Shaping a minibinder to the interleukin-11 receptor

How does a helical protein hold on to a surface that is partly oily, partly acidic and edged with exposed backbone? That is the problem posed by this site on a fibronectin type-III domain of human interleukin-11 receptor subunit alpha. Its loops present F33, L34, F79 and L80, while E53, E58 and E59 supply negative charge.

The target sequence: PPQGLRVESVPGYPRRLRASWTYPASWPCQPHFLLKFRLQYRPAQHPAWSTVEPAGLEEVITDAVAGLPHAVRVSARDFLDAGTWSTWSPEAWGTPST

The starting binder, 91 residues long: SEEVERAMRELREFIKEVKRAYKRNPDSVQLRNEIELLSLALNNLEQAVKEGASAAEIDLYFRYGRAILKFSRRNFVKTKARLAAEAAAAQ

Modelled complex:
């Protein structure tokens, strides 16, 4: 799974969260392997995940619920679909600033 | 080949389009990420062609370039819609 997932508030933006991560530890270092990601997030106690497909190692969530902590997780796959999606990262939590 | 040359042209042209949007929205992480991803795809393919890499290696980077272009075009539409919605909400 992707490593080092962090979720941070964005000062002055009560509905934003910034998520960032790094490549999976076992991913080959060869330059011709390119990964795509899917990132899921939900506010606490919400039954369903929202999904986005970031183009890089960082994403800004713009529809967060102010005042609630959100769970975030991320998975990776080869851009040419050689293989399956990785296991989900450990969940990381963040709460938008007020 | 003509297909590879077309892909490089499409990547270069689309990168210009995304960079124009990024100039108007320099805080957009999404646009920055798209430029970086597209540039990586273009650079890999251009270097393979310039240096006379094997047909298999050029084909691999061509396929990544096509997949990334399709992905980024879709993301660009979503990003523009998100930025427009954020601008409207700020009023």
């Amino acid at each position: 799974p992707p490593q080092g997932l962090r979720v941070e508030s964005v000062p002055g933006y009560p509905r934003r969260l910034r998520a960032s991560w790094t490549y999976p530890a076992s991913w080959p270092c060869q330059p011709h392997f390119l990964l795509k990601f899917r990132l899921q997030y939900r506010p606490a106690q919400h039954p369903a995940w929202s999904t986005v497909e970031p183009a890089g190692l960082e994403e800004v969530i713009t529809d967060a619920v102010a005042g609630l902590p959100h769970a975030v997780r991320v998975s990776a796959r080869d851009f040419l679909d050689a293989g399956t999606w990785s296991t989900w990262s450990p969940e990381a939590w963040g709460t938008p600033s007020t | 080949s003509e297909e590879v040359e077309r892909a490089m042209r499409e990547l270069r042209e689309f990168i210009k389009e995304v960079k124009r949007a990024y100039k108007r929205n320099p805080d957009s992480v999404q646009l920055r990420n798209e430029i970086e991803l597209l540039s990586l795809a273009l650079n890999n393919l251009e270097q393979a062609v310039k240096e006379g890499a094997s047909a298999a290696e050029i084909d691999l980077y061509f396929r990544y370039g096509r997949a990334i272009l399709k992905f980024s075009r879709r993301n660009f539409v979503k990003t523009k819609a998100r930025l427009a919605a954020e601008a409207a909400a700020a009023q």

Plausible as they may seem, all the structures and binding effects here are predictions, not measurements. Each mutant carries three swaps and is compared with the parent sequence, the best design so far. Swapped residues always belong to the binder, and the residues they touch belong to the target.

We begin with V29Y, L37F and L60E. V29 rests on target E58 and V60, L37 on A55 and F79, and L60 on H32. With these swaps in place, the binder is predicted to fall far below the parent sequence. No reliable complex emerges, so we can only suspect crowding by the rings or a misplaced charge.

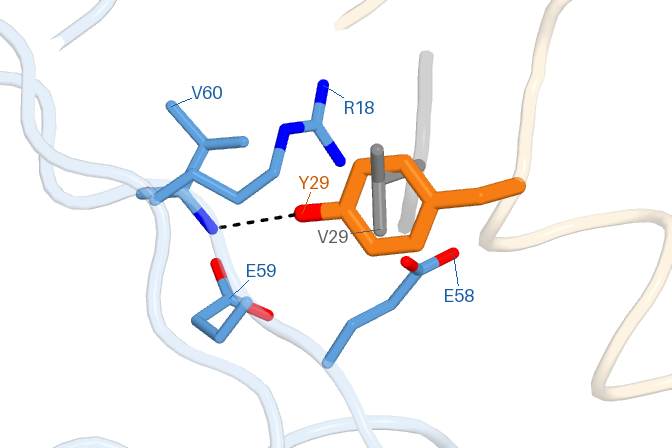
V29Y near target E58 and V60, with the old side chain gray, the new one orange and target residues blue. In every panel, a dashed line is a polar contact in that particular model; the text goes by what most predictions agree on, which may be fewer bonds.

Now take Q30S, N44L and I68L. Q30 hydrogen-bonds to target E59 and the V60 backbone, N44 grazes P31 and L34, and I68 lies against F79. The predicted outcome is a loss of affinity. L44 finds target P31 and F33, and L68 keeps F79, but serine seems too short to make the glutamine's bonds.

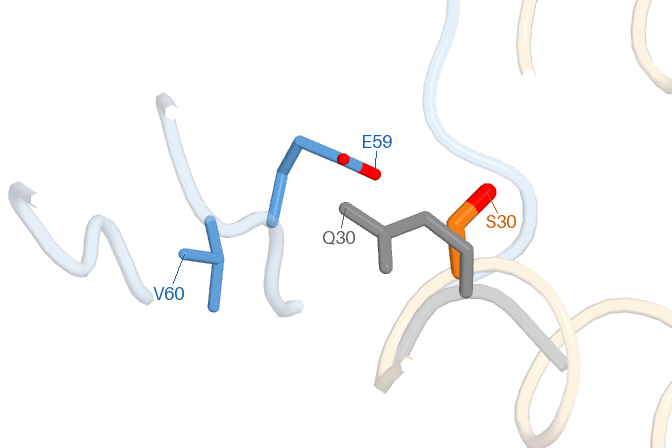
Q30S near target E59 and V60.

Q30R, L37F and E86I alter that same glutamine, the leucine on target A55 and F79, and a salt bridge to R16. In this mutant, the modelled interaction is greatly weakened. R30 pairs with target E59, but binder R82 loses its own bridge there, perhaps through competition. F37 keeps only F79, and I86 makes no lasting contact.

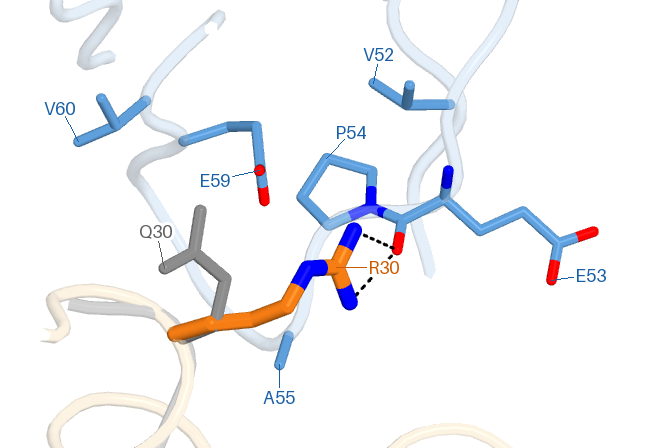
Q30R near target E53, E59 and V60.

Next come V29T, R63E and N75R. V29 touches target E58 and V60, R63 leans on L80, and N75 bonds to the E53 backbone. Predicted binding goes down. Those contacts survive, and T29 and R75 even add target R18 and E59, respectively. Binder N33, however, loses its hold on target A55, G56 and E58, which may outweigh the gains.

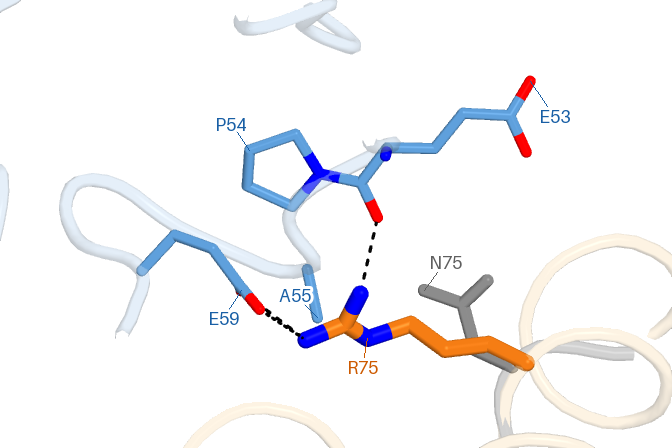
N75R near target E53, A55 and E59.

Consider Q30W, R32Y and A67Q. Q30 bonds to target E59 and V60, R32 pairs with E58, and A67 brushes F79 and L80. Relative to the parent sequence, computed binding is about unchanged. W30 still bonds to E59 and lies against V60 and T62, while Q67 reaches L80, possibly offsetting the lost salt bridge. The swaps are not kept.

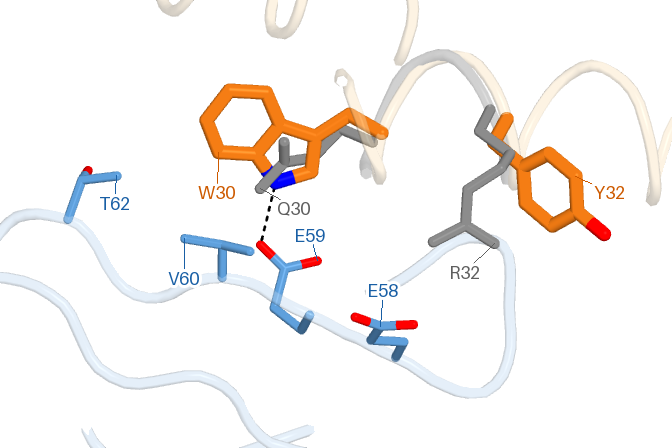
Q30W and R32Y near target E58, E59, V60 and T62.

L37R, R63M and E86P replace residues touching target A55 and F79, L80, and R16, respectively. With them, the binder is expected to underperform the parent sequence badly. The complex cannot be placed with confidence. Burying a charge is costly, and proline disrupts helices, so either could be responsible.

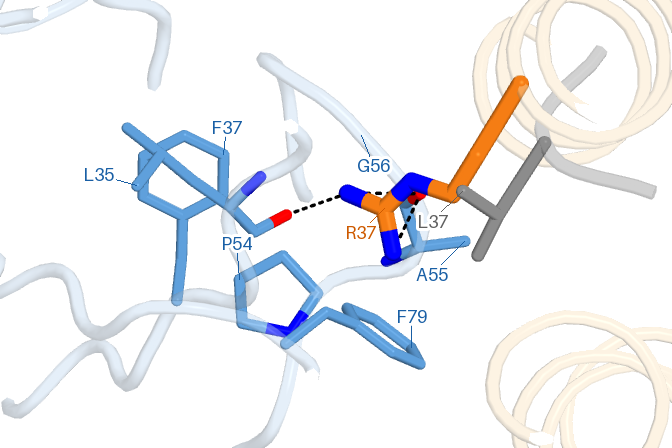
L37R near target A55 and F79.

V29L, L37I and L60Y revisit the contacts with target E58 and V60, A55 and F79, and H32. The prediction is a large loss of affinity, with no dependable pose. Even isoleucine, with leucine's size but earlier branching, may fit poorly at 37, although the other swaps cloud that inference.

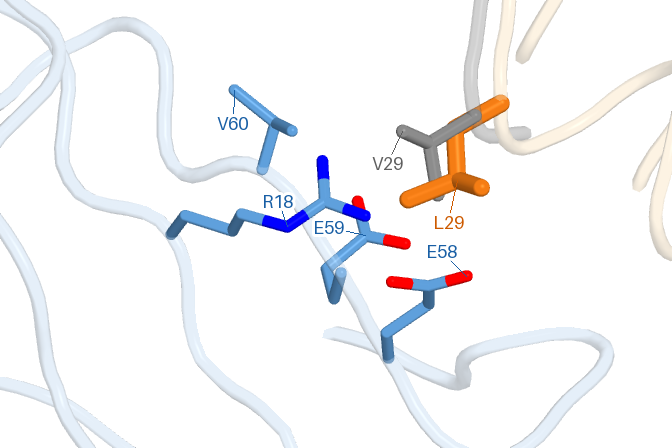
V29L near target E58 and V60.

Now we have Y61N, F71M and R82K. Y61 touches target H32, F71 spans E53, A55 and F79, and R82 engages E59, V60 and T62. Here the modelled interaction is weakened. N61 scarcely reaches H32, M71 keeps only F79, and K82 only T62. Methionine probably cannot cover what the flat ring does.

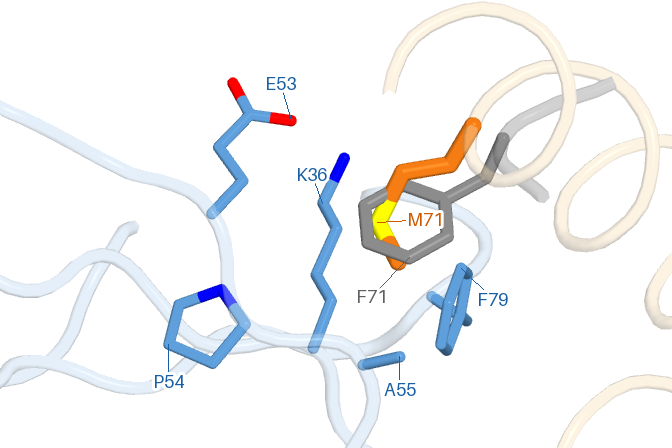
F71M near target E53, A55 and F79.

Y61L and R82K change the contacts with target H32 and with E59, V60 and T62. They come with Y64Q, whose tyrosine bonds to D78 and the H32 backbone amid L34, F79 and L80. Predicted binding goes up, and all three swaps enter the parent sequence. Q64 bonds to the backbone of target P31 and L34, L61 touches P31 and H32, and K82 now retains the arginine's partners. An amide both donates and accepts hydrogen bonds, which may suit this exposed loop, though no swap is tested alone.

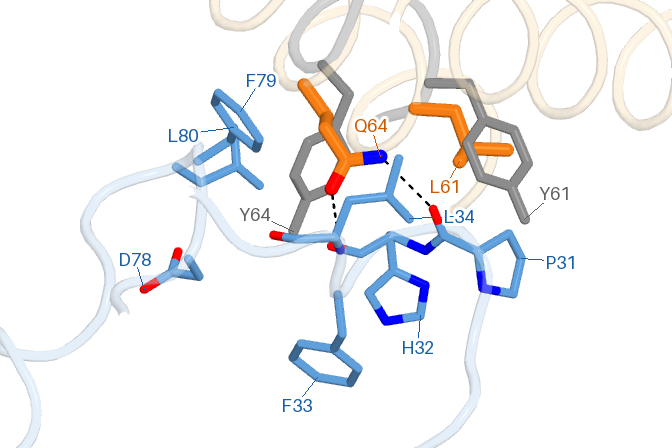
Y64Q and Y61L near target P31, H32, L34 and L80.

Q64V, F71I and N75Y replace that amide, the ring over target A55 and F79, and the bond to the E53 backbone. Against the new parent sequence, computed binding deteriorates sharply. No trustworthy pose remains to explain it, but valine cannot make side-chain hydrogen bonds.

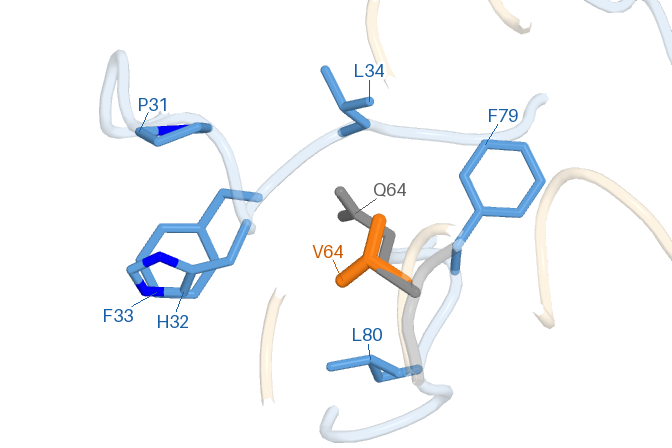
Q64V, laid onto the parent's pose, near target P31, H32 and L34.

Turn to Q30G, R74K and K82M. Both Q30 and K82 engage target E59 and V60, while R74 now only skims E53. This binder is predicted to underperform the parent sequence. G30 and K74 make no stable contact, and M82 just brushes T62. Leaving E59 without these partners is the likely cost.

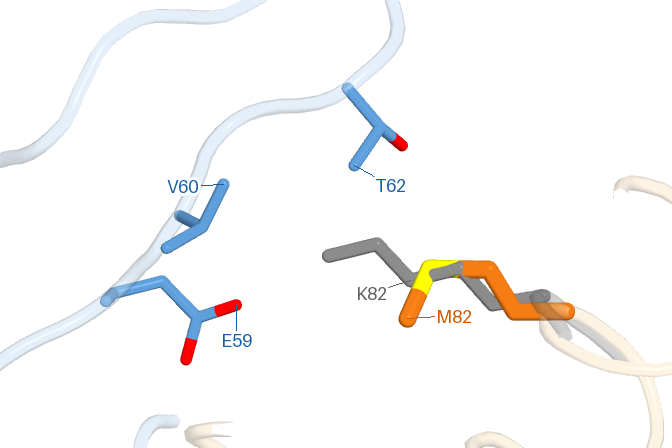
K82M near target E59, V60 and T62.

Then come A41V, L60V and E86D. A41 grazes target L34, L60 touches H32, and E86 now bonds to T62. The predicted result is a steep loss of affinity. The valines keep similar contacts, and D86 pairs with target R16 instead. Binder Q30 and Q64 lose backbone bonds, although Q64 gains another, and the contacts do not fully explain so large a drop.

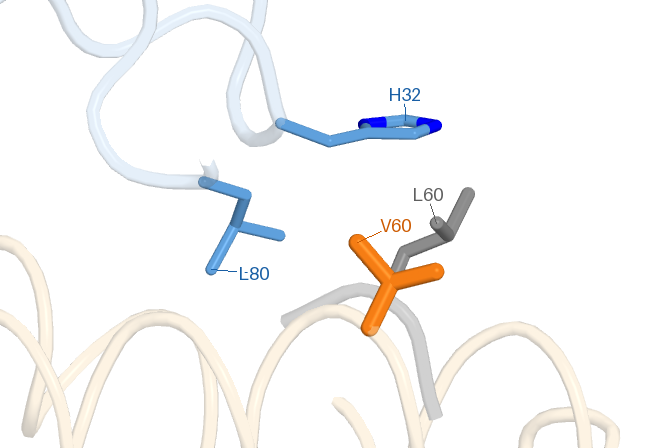
L60V near target H32 and L80.

In M8I, N33D and S39E, only N33 starts with steady contacts, lying on target A55 and G56 and bonding to the E58 backbone. The interaction is predicted to weaken. D33 keeps the packing but loses the bond, and binder Q64 rearranges its backbone contacts. Aspartate lacks the amide's donor and brings negative charge to an acidic patch, a plausible liability.

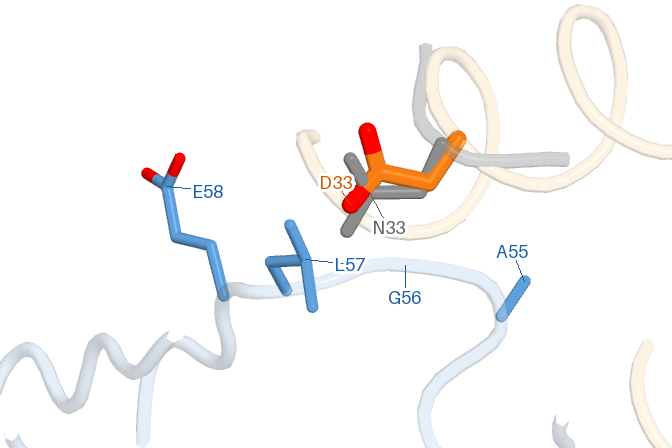
N33D near target A55, G56 and E58.

L40D, L60Q and N75W change residues touching target L34, H32 and the E53 backbone, respectively. Expected binding goes down a long way. The pose is too uncertain to read, but a carboxylate should make a poor neighbour for the target's leucine.

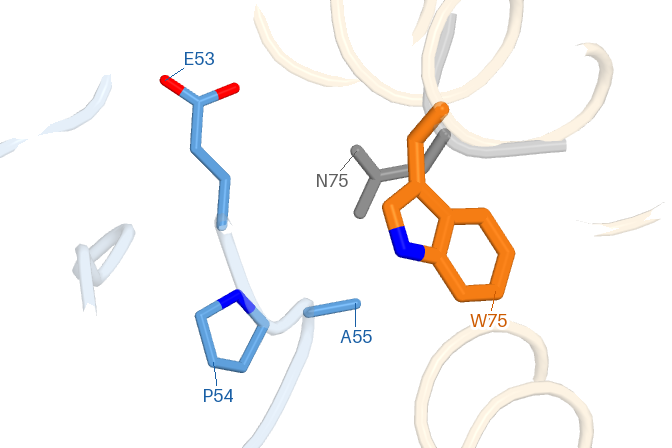
N75W, laid onto the parent's pose, near target E53, P54 and A55.

Take Q64L, F71L and K82R. Q64 bonds to the backbone of target P31 and L34, F71 covers K36, E53, A55 and F79, and K82 engages E59, V60 and T62. Relative to the parent sequence, modelled binding deteriorates greatly. L64 still packs but cannot hydrogen-bond, L71 gives up K36 and A55, and R82 keeps only E59. Nonpolar contact alone seems insufficient at 64.

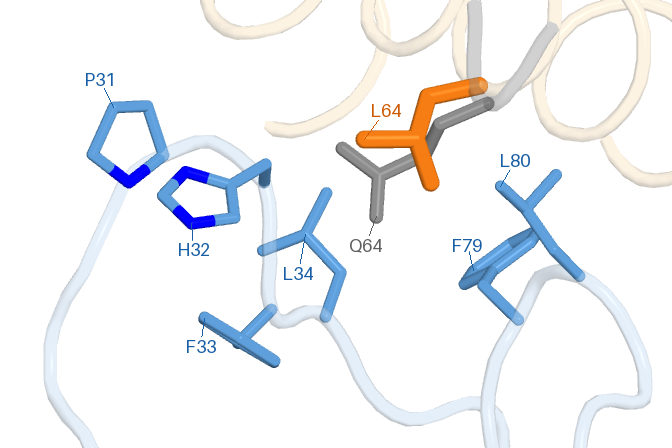
Q64L near target P31, H32, L34 and L80.

Now consider E34I, A55P and E57F. Binder E34 touches target A55, while binder A55 and E57 have no steady partners. With these swaps, the binder is predicted to outperform the parent sequence, and all three are carried forward. F57 settles against target H32 and F33, and binder L60 and L61 shift onto F33. I34 hardly meets the target and P55 stays clear, so the new aromatic contact is the likeliest contributor, though it is not isolated.

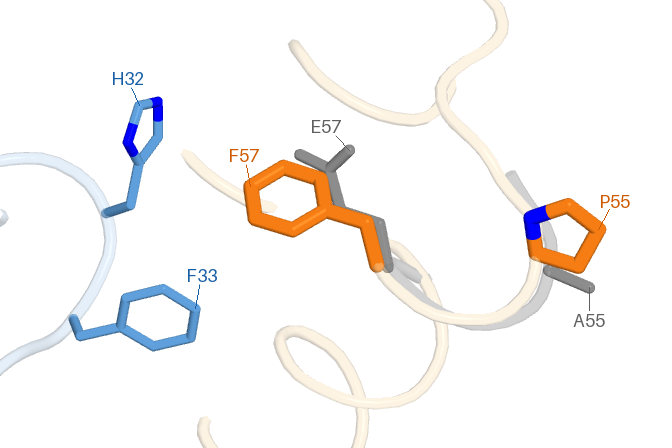
E57F and A55P near target H32 and F33.

I34T, A67Y and I68L alter a light touch on target A55 and the packing of A67 and I68 on F79. The forecast is a large loss of affinity. No convincing complex forms, perhaps because tyrosine overfills the alanine's space.

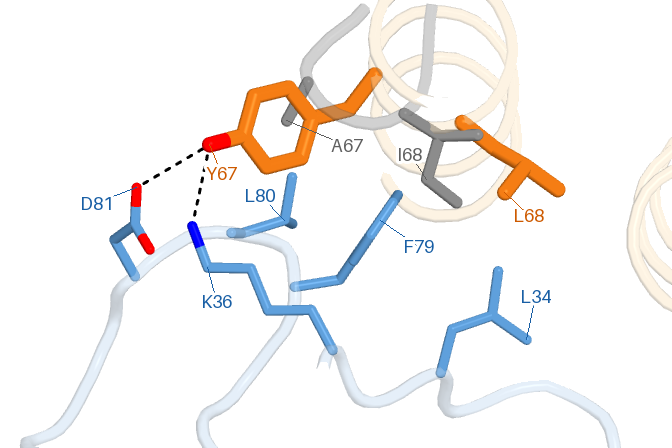
A67Y and I68L near target L34, F79 and L80.

With Q30K, A67V and F71V, we change the glutamine bonded to target E59 and V60, and two residues on F79. The computed interaction is much weaker. V67 keeps F79, but V71 loses steady contact, presumably for lack of reach. K30 pairs with target E59 while binder K82 loses that bridge, echoing Q30R.

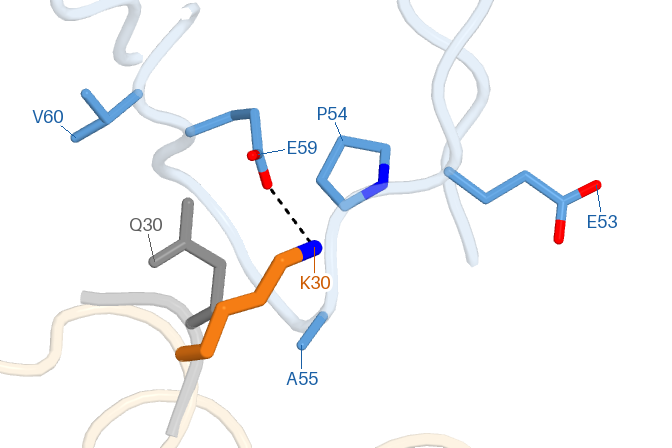
Q30K near target E59 and V60.

L37Y, F57L and L61F replace the leucine on target A55 and F79, the ring on H32 and F33, and another contact with F33. Predicted binding drops steeply, leaving no credible pose. Every mutant that replaces L37 fares very poorly, which suggests a tight fit, though other swaps always come along.

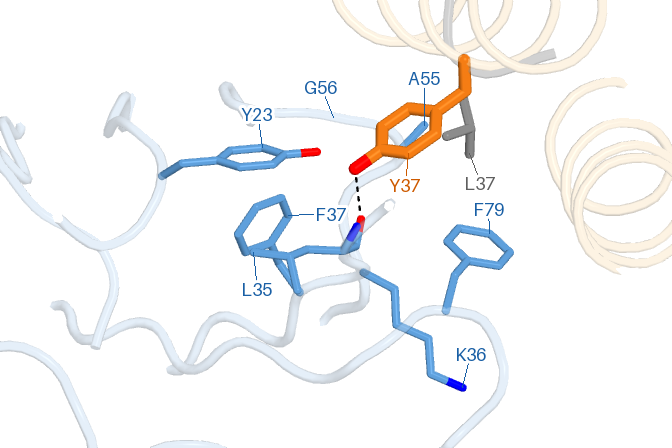
L37Y near target A55, G56 and F79.

The best design overall therefore combines Y61L, Y64Q and R82K with E34I, A55P and E57F. It is predicted to bind far better than the starting binder, with a confidently modelled interface.

Its sequence: SEEVERAMRELREFIKEVKRAYKRNPDSVQLRNIIELLSLALNNLEQAVKEGASPAFIDLLFRQGRAILKFSRRNFVKTKAKLAAEAAAAQ

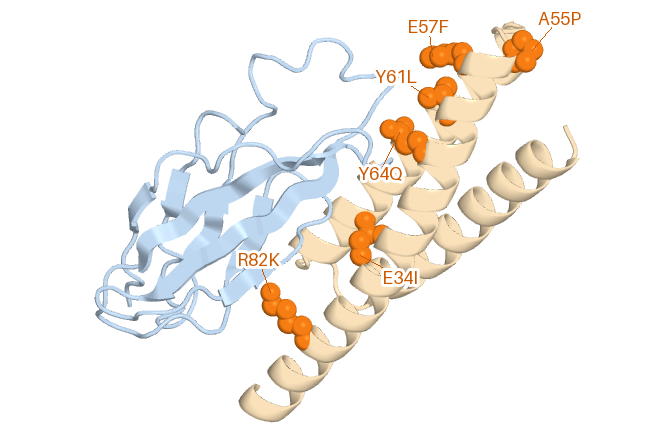
The final complex, with the target pale blue, the binder pale orange and the changed side chains as orange spheres.

So what does this target want? The predictions favor nonpolar side chains of the right shape: binder L37 and F71 over target A55 and F79, A67 and I68 beside F79, L40 on L34, and F57, L60 and L61 around F33. They favor amides at binder positions 33, 44, 64 and 75, where the target exposes its backbone. Along the acidic strand, they favor V29 for packing, a hydrogen-bond donor such as glutamine at 30, and a positive charge at 82 for target E59, with binder E86 reaching target T62.

Bearing in mind that the swaps come in groups, the predictions argue against replacing L37, shrinking F71, making 64 nonpolar, putting acids at 33 or 40, or adding a rival positive charge at 30.